A lysine on one of the target's helices sits in the middle of this binding site, within reach of all three binding loops (CDR1, CDR2 and CDR3) of a designed nanobody. The target is an ATPase from a Clostridiales bacterium, or possibly one domain of it.

Target sequence: MKVRKRNGSIQAFSIDKIRLTLECISDDLNQPLTGSDLSLLTEEIERKVIQTGKSIIDSAEIKKIVVEVLEKLGFKRIAKAYDEFDKSKY

Starting nanobody: EVQLQASGGGLVQAGGSLRLSCAASRSIVSRADNGWYRQAPGKQRELVASITIDGSTNYPDSVKGRFAISRDNAENTVYLQMNSLKPEDTAVYYCNTEMDYEHEFWGQGTQVTVSS

Modelled complex:
Amino acid sequence: MKVRKRNGSIQAFSIDKIRLTLECISDDLNQPLTGSDLSLLTEEIERKVIQTGKSIIDSAEIKKIVVEVLEKLGFKRIAKAYDEFDKSKY
Amino acid sequence: EVQLQASGGGLVQAGGSLRLSCAASRSIVSRADNGWYRQAPGKQRELVASITIDGSTNYPDSVKGRFAISRDNAENTVYLQMNSLKPEDTAVYYCNTEMDYEHEFWGQGTQVTVSS
Repeated sequence: MKVRKRNGSIQAFSIDKIRLTLECISDDLNQPLTGSDLSLLTEEIERKVIQTGKSIIDSAEIKKIVVEVLEKLGFKRIAKAYDEFDKSKY
Repeated sequence: EVQLQASGGGLVQAGGSLRLSCAASRSIVSRADNGWYRQAPGKQRELVASITIDGSTNYPDSVKGRFAISRDNAENTVYLQMNSLKPEDTAVYYCNTEMDYEHEFWGQGTQVTVSS
């Protein structure tokens, strides 16, 4: 499975990249995710990404899946921060 | 809050060398894709070097063989070695870390000026 990024480039899907992002965001909010939380979240996220049946998935769709899983499992502050991150720039 | 600090720019004569550094505020360098970009006045920002998590590097033809990206995971820092500098390399250089497909961070630019 591949990911189409906003700039049009194509990259292999890696759940480990999403895991790192969740680690960083949760730490920044002083609501650190446990290893068990991260495993549960990443397993559910990866499952939903695969269930789309797509060979190439847009990065925006991955973002939507991550936010939905975070909200479903009760991590609403982290979901909001994940969703609103895209304005972080120089 | 990942913060990237770029440094090492300056004025150098053509044919000279500079090494740029990009220090990250947390331990992410080995777990993310990192890159260096440059932007000259009136031009779009362009990639000049990238290194993926697995260590694979990529360079455009304009700098290939002259620039080298590397990383030091213990210091959580990414480097750009620039050799055989030309006046056309004059630009503001930015480092970038991409954790996932929607989450990237940019350092403040560091000016590189290559005089003839």

The structures here, and every verdict on whether binding improves, weakens or holds, are computed rather than measured. Residues are numbered sequentially along each chain, not by an antibody scheme. Each step makes a mutation in the template, meaning the best nanobody so far.

## Step 1: E102W

Glu102, in the binder's CDR3, forms a salt bridge with target Arg6, hydrogen-bonds to Ser59 and rests against Lys63. Does predicted binding rise after E102W?

No, it stays flat, and the template is unchanged. Tryptophan gives up the salt bridge but lies against target Arg6, Ser59, Ala60 and Lys63, with a backbone hydrogen bond to Arg6. Broader packing may offset the lost charge pairing.

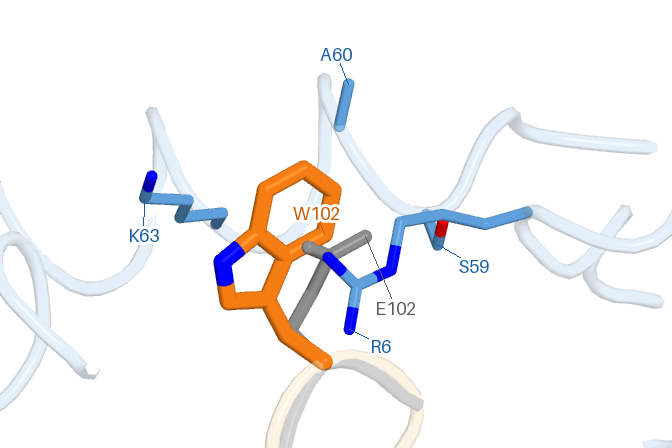
E102W beside target Arg6, Ser59 and Lys63, with the old side chain gray, the new one orange and target residues blue. These views use one predicted model apiece and draw its polar contacts as dashes; the text goes by what most predictions agree on, which may be fewer bonds.

## Step 2: R26K

In CDR1, Arg26 pairs with target Asp27 and Asp28, touches Cys24 and hydrogen-bonds to its backbone. Which is predicted to bind more tightly, R26K or the template?

Neither; they look equivalent, so arginine stays. Lysine keeps only the Cys24 contact and the Asp28 salt bridge, which suggests that a long, positive side chain is enough here.

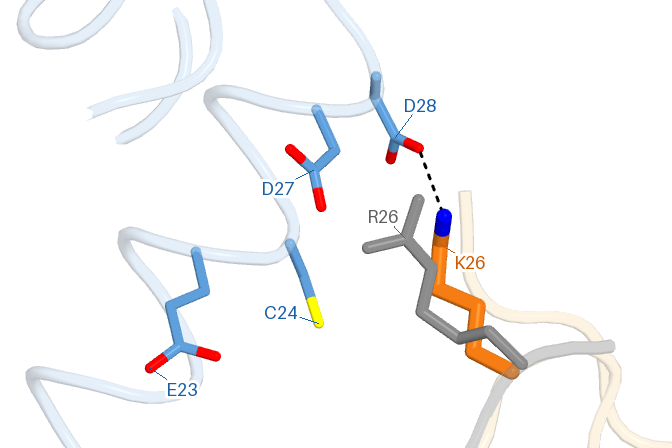
R26K near target Cys24, Asp27 and Asp28.

## Step 3: D33A

The binder's Asp33 makes a salt bridge to the target's central lysine, Lys17, and a hydrogen bond to Gln11. Will D33A let the nanobody engage more strongly?

No, less strongly, by prediction. Alanine has no lasting contact with the target, and binder Tyr101 also loses touch with target Lys5. Removing the carboxylate's polar bonds is the likely cost.

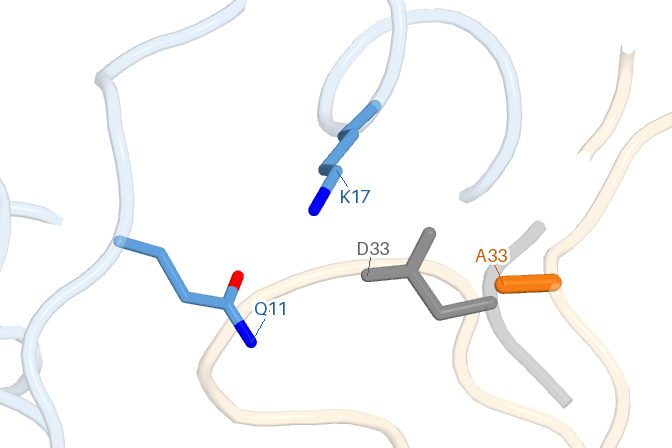
D33A with target Gln11 and Lys17.

## Step 4: E98I

Glu98 in CDR3 lies against target Lys5 and pairs with its charge. Does computed binding go up with E98I?

No, it falls. Isoleucine finds no stable partner on the target, presumably because a branched hydrocarbon offers little to a lysine's charged tip.

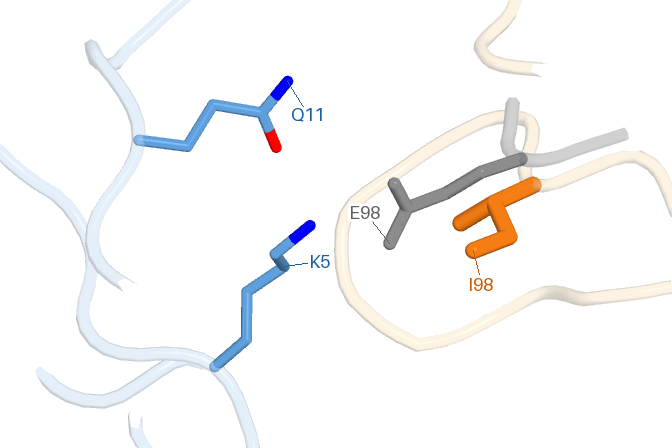
E98I with target Lys5 and Gln11.

## Step 5: R31Q

Arg31 in CDR1 leans on target Leu20 and forms a salt bridge with Glu23. Between R31Q and the template, which holds the target more tightly in the model?

The template does. Glutamine still meets Leu20, but a neutral amide cannot sustain the salt bridge, so the charge appears to matter.

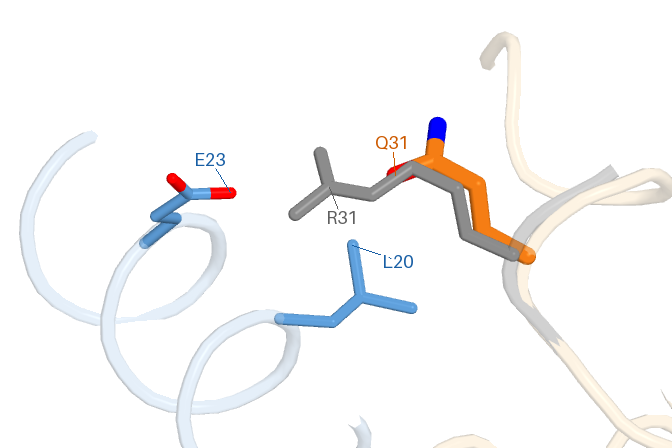
R31Q beside target Leu20 and Glu23.

## Step 6: H103S

The binder's His103 nestles against target Thr21, Tyr82 and Phe85 and hydrogen-bonds to the Tyr82 backbone. Will H103S strengthen the predicted grip?

No, it weakens it. Serine touches only Phe85. Nearby, binder Tyr101 loses its hydrogen bond to target Ala12, and binder Glu102 its contact with target Lys63. The histidine ring may both fill space and steady its neighbors in CDR3.

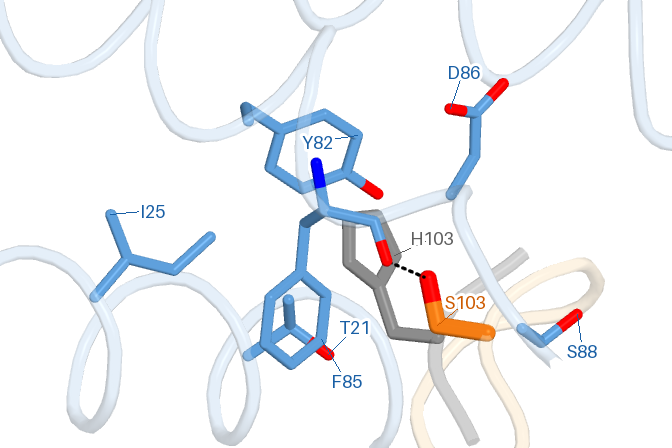
H103S among target Thr21, Tyr82 and Phe85.

## Step 7: V29I

Val29 belongs to CDR1 but makes no persistent contact with the target. Is binding expected to rise after V29I?

No, it stays level, and valine remains. Isoleucine does not engage the target either, so its extra carbon probably has nothing to act on.

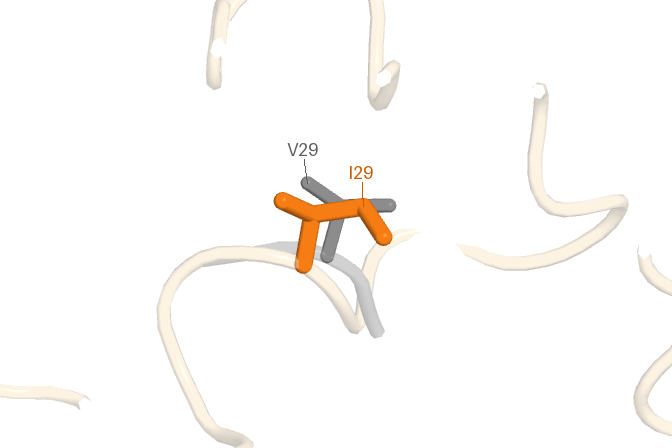
V29I, with no target residue close enough to draw.

## Step 8: D33W

Back in the template, binder Asp33 still holds target Gln11 and Lys17. Which has the tighter predicted binding, the bulky D33W variant or the template?

The template. For all its size, tryptophan settles on no target residue. With both a small and a large replacement faring worse, the missing ingredient seems to be aspartate's charge and hydrogen bonding.

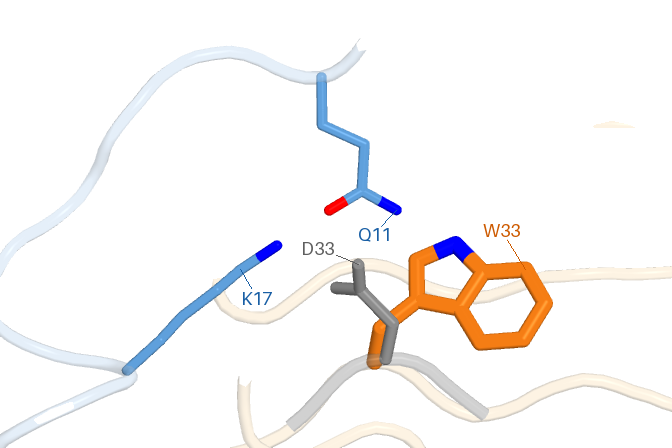
D33W near target Gln11 and Lys17.

## Step 9: R31S

Binder Arg31 spans target Leu20 and Glu23. Will the much shorter side chain of R31S engage the target more strongly?

No, the model has it binding less strongly. Like glutamine, serine keeps the Leu20 contact and loses the Glu23 salt bridge, again pointing to the positive charge.

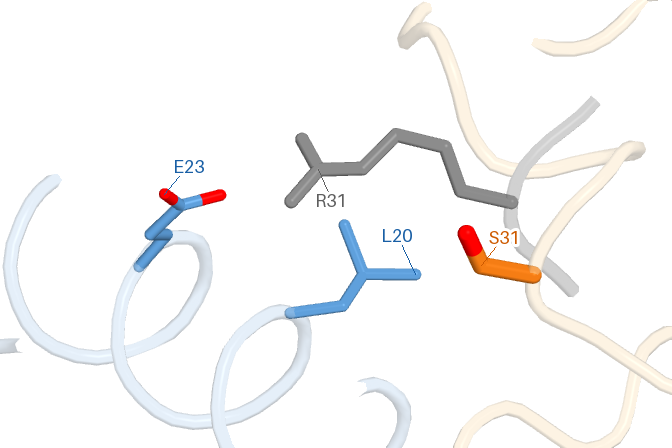
R31S with target Leu20 and Glu23.

## Step 10: F105L

Phe105, at the end of CDR3, sits against target Phe85. Does predicted binding rise after F105L?

Yes, it rises, and F105L enters the template. Leucine keeps the Phe85 contact, so no ring is needed for it. Elsewhere, binder Val2 now meets target Cys24, while binder Met99 leaves target Thr21. The smaller side chain may let the nanobody seat itself a little differently.

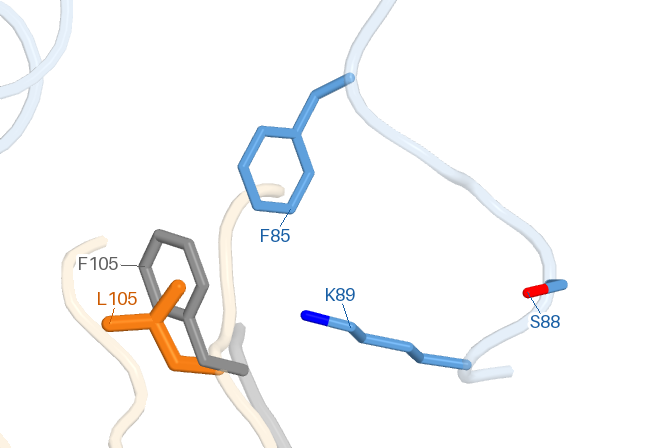
F105L beside target Phe85, Ser88 and Lys89.

## Step 11: T52W

Thr52 in CDR2 has no regular partner on the target. Set T52W beside the new template: which is predicted to bind more tightly?

The T52W variant, which becomes the template. Tryptophan reaches target Gln11, probably adding useful buried surface. Salt bridges also appear from binder Asp33 to target Lys5 and from binder Glu98 to target Lys17, and the backbone of binder Asp100 bonds to target Thr21. In exchange, binder Tyr101 parts from target Lys5, and binder Glu102 loses its salt bridge to target Arg6.

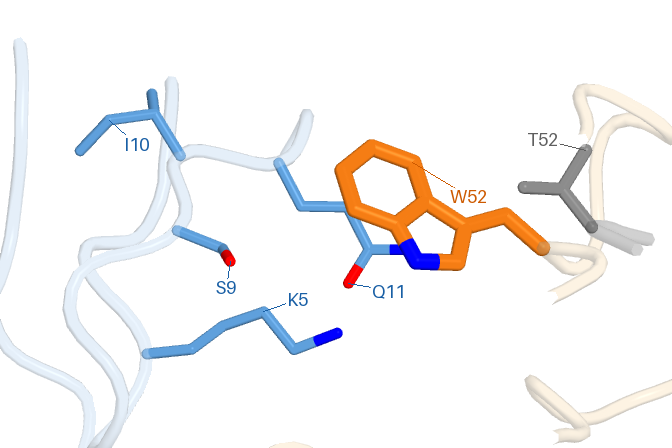
T52W near target Lys5, Ile10 and Gln11.

## Step 12: Y101F

Tyr101 in CDR3 is surrounded by target Val3, Phe13, Lys17, Ser59 and Ile62, and hydrogen-bonds to the backbone of Ala12 and Ser14. Will Y101F, which removes just the hydroxyl, make for stronger engagement?

No, predicted binding is weaker. The ring still packs extensively, but those hydrogen bonds vanish. The polar contacts gained in the previous step go too, although binder Glu102 pairs with target Arg6 again. The hydroxyl likely anchors the ring by satisfying backbone groups in a largely greasy pocket.

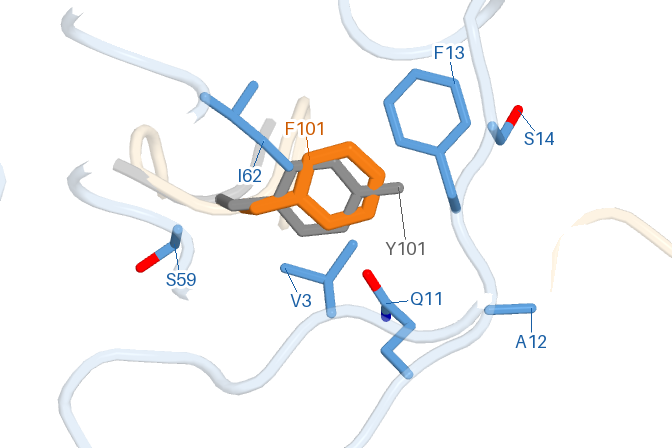
Y101F among target Val3, Ala12, Phe13, Ser14 and Ile62.

## Step 13: I53T

In the current template, Ile53 of CDR2 only grazes target Gln11 and Lys17. Does computed binding increase with I53T?

Yes, it does, and I53T is carried forward. Threonine merely brushes Lys17, so its own contacts don't explain the gain. Farther off, binder Arg31 picks up a salt bridge to target Asp16, while binder Glu98 loses the one to Lys17, perhaps reflecting a small shift of the loops.

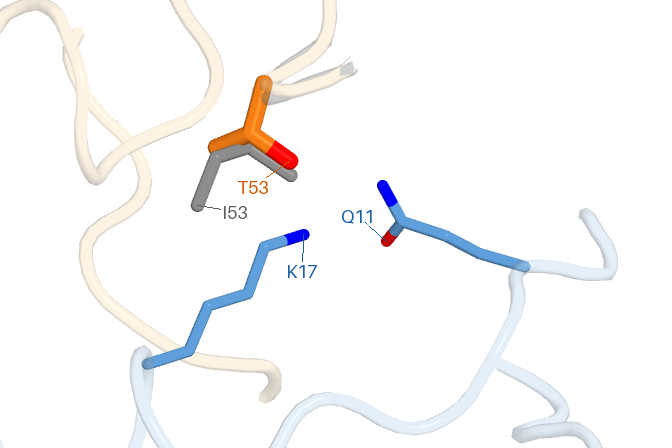
I53T with target Gln11 and Lys17.

## Step 14: E102D

Binder Glu102 now lies along target Arg6, Ser59 and Lys63, hydrogen-bonding to Ser59 and the Ala60 backbone. Which is expected to bind more tightly, the shorter acid of E102D or the template?

The template. Aspartate keeps a bond to Ser59 and gains a salt bridge and hydrogen bonds with Arg6, but lets go of Ala60 and Lys63. Binder Asp33 also loses target Lys5, and binder Tyr101 loses target Ser59. Drawing the loop toward Arg6 may cost more than it earns.

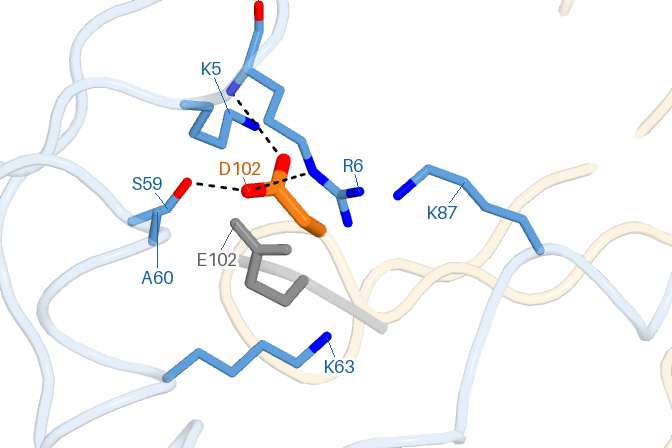
E102D near target Arg6, Ser59, Ala60 and Lys63.

## Step 15: D100F

Asp100 in CDR3 tucks against target Lys17, Ile18 and Thr21, with hydrogen bonds to Thr21 and Tyr82. Will D100F let the binder engage more strongly?

No, far less strongly, according to the prediction. Phenylalanine touches target Ile18, Thr21, Ile62, Lys63 and Tyr82, and its backbone bonds to Thr21, but the side-chain hydrogen bonds are gone. Binder Tyr101 loses its bond to target Ala12, and binder Glu102 slips off Lys63. The ring probably crowds a spot suited to a small polar group.

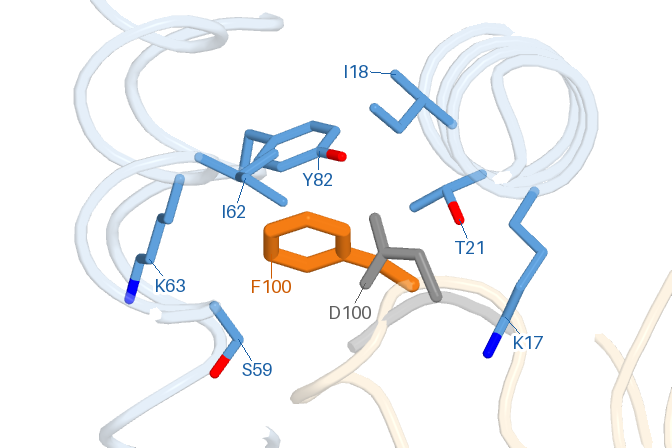
D100F among target Lys17, Ile18, Thr21 and Tyr82.

## Step 16: E102S

The template's Glu102 still contacts target Arg6, Ser59, Ala60 and Lys63. Does modelled binding rise when E102S trims it back?

No, it holds about steady, so glutamate stays. Serine retains only the Lys63 contact, and binder Tyr101 loses its bond to target Ala12. Charge seems dispensable here. Glutamate, tryptophan and serine all touch Lys63 while aspartate does not, which may be the relevant difference.

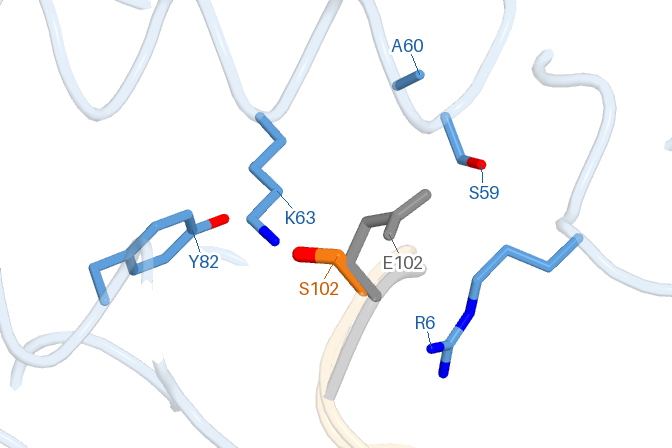
E102S with target Arg6, Ser59 and Lys63.

## Step 17: W52T

Binder Trp52 rests on target Gln11, and W52T restores the original threonine, now next to Thr53. Which is predicted to bind more tightly, this variant or the template?

The template does. Threonine makes no lasting contact, binder Asp33 loses target Lys5, and binder Tyr101 trades target Ser59 for Lys5. Binder Trp106 gains a contact with target Tyr90, apparently too little to compensate. The swap in both directions suggests that tryptophan helps directly and also supports the Asp33 salt bridge.

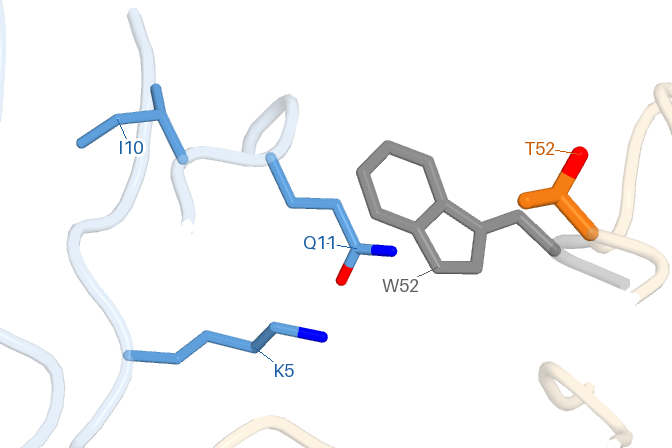
W52T beside target Lys5, Ile10 and Gln11.

## The resulting nanobody

The best design carries F105L, T52W and I53T. It is predicted to bind far better than the starting nanobody, and its interface is modelled with confidence.

Final sequence: EVQLQASGGGLVQAGGSLRLSCAASRSIVSRADNGWYRQAPGKQRELVASIWTDGSTNYPDSVKGRFAISRDNAENTVYLQMNSLKPEDTAVYYCNTEMDYEHELWGQGTQVTVSS

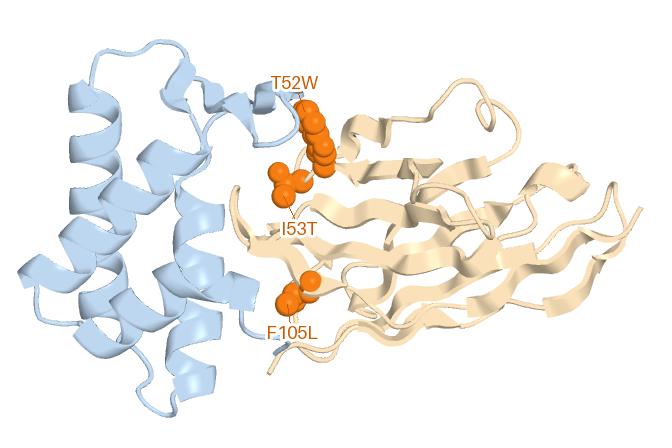
The final complex, with the target pale blue, the binder pale orange and the side chains that differ from the start as orange spheres.

## What this target wants

The predictions favor a CDR3 core that combines close fit with hydrogen bonds. Binder Asp100 supplies a small polar group for target Thr21 and Tyr82, binder Tyr101 a pocket-filling ring whose hydroxyl reaches the target backbone, and binder His103 a ring against target Tyr82 and Phe85.

Around that core, they favor matched charges: acids at binder positions 33 and 98 for target Lys17 and Lys5, and arginine at 31 for target Glu23 and Asp16. At the edges, the binder does better with tryptophan at 52, threonine at 53 and leucine at 105. It tolerates lysine at 26, isoleucine at 29, and tryptophan or serine at 102.

The changes to avoid, on these predictions, are stripping the charge from binder positions 31, 33 or 98, removing the Tyr101 hydroxyl, shrinking His103 to serine, putting aspartate at 102 and, above all, replacing Asp100 with a bulky hydrophobic ring.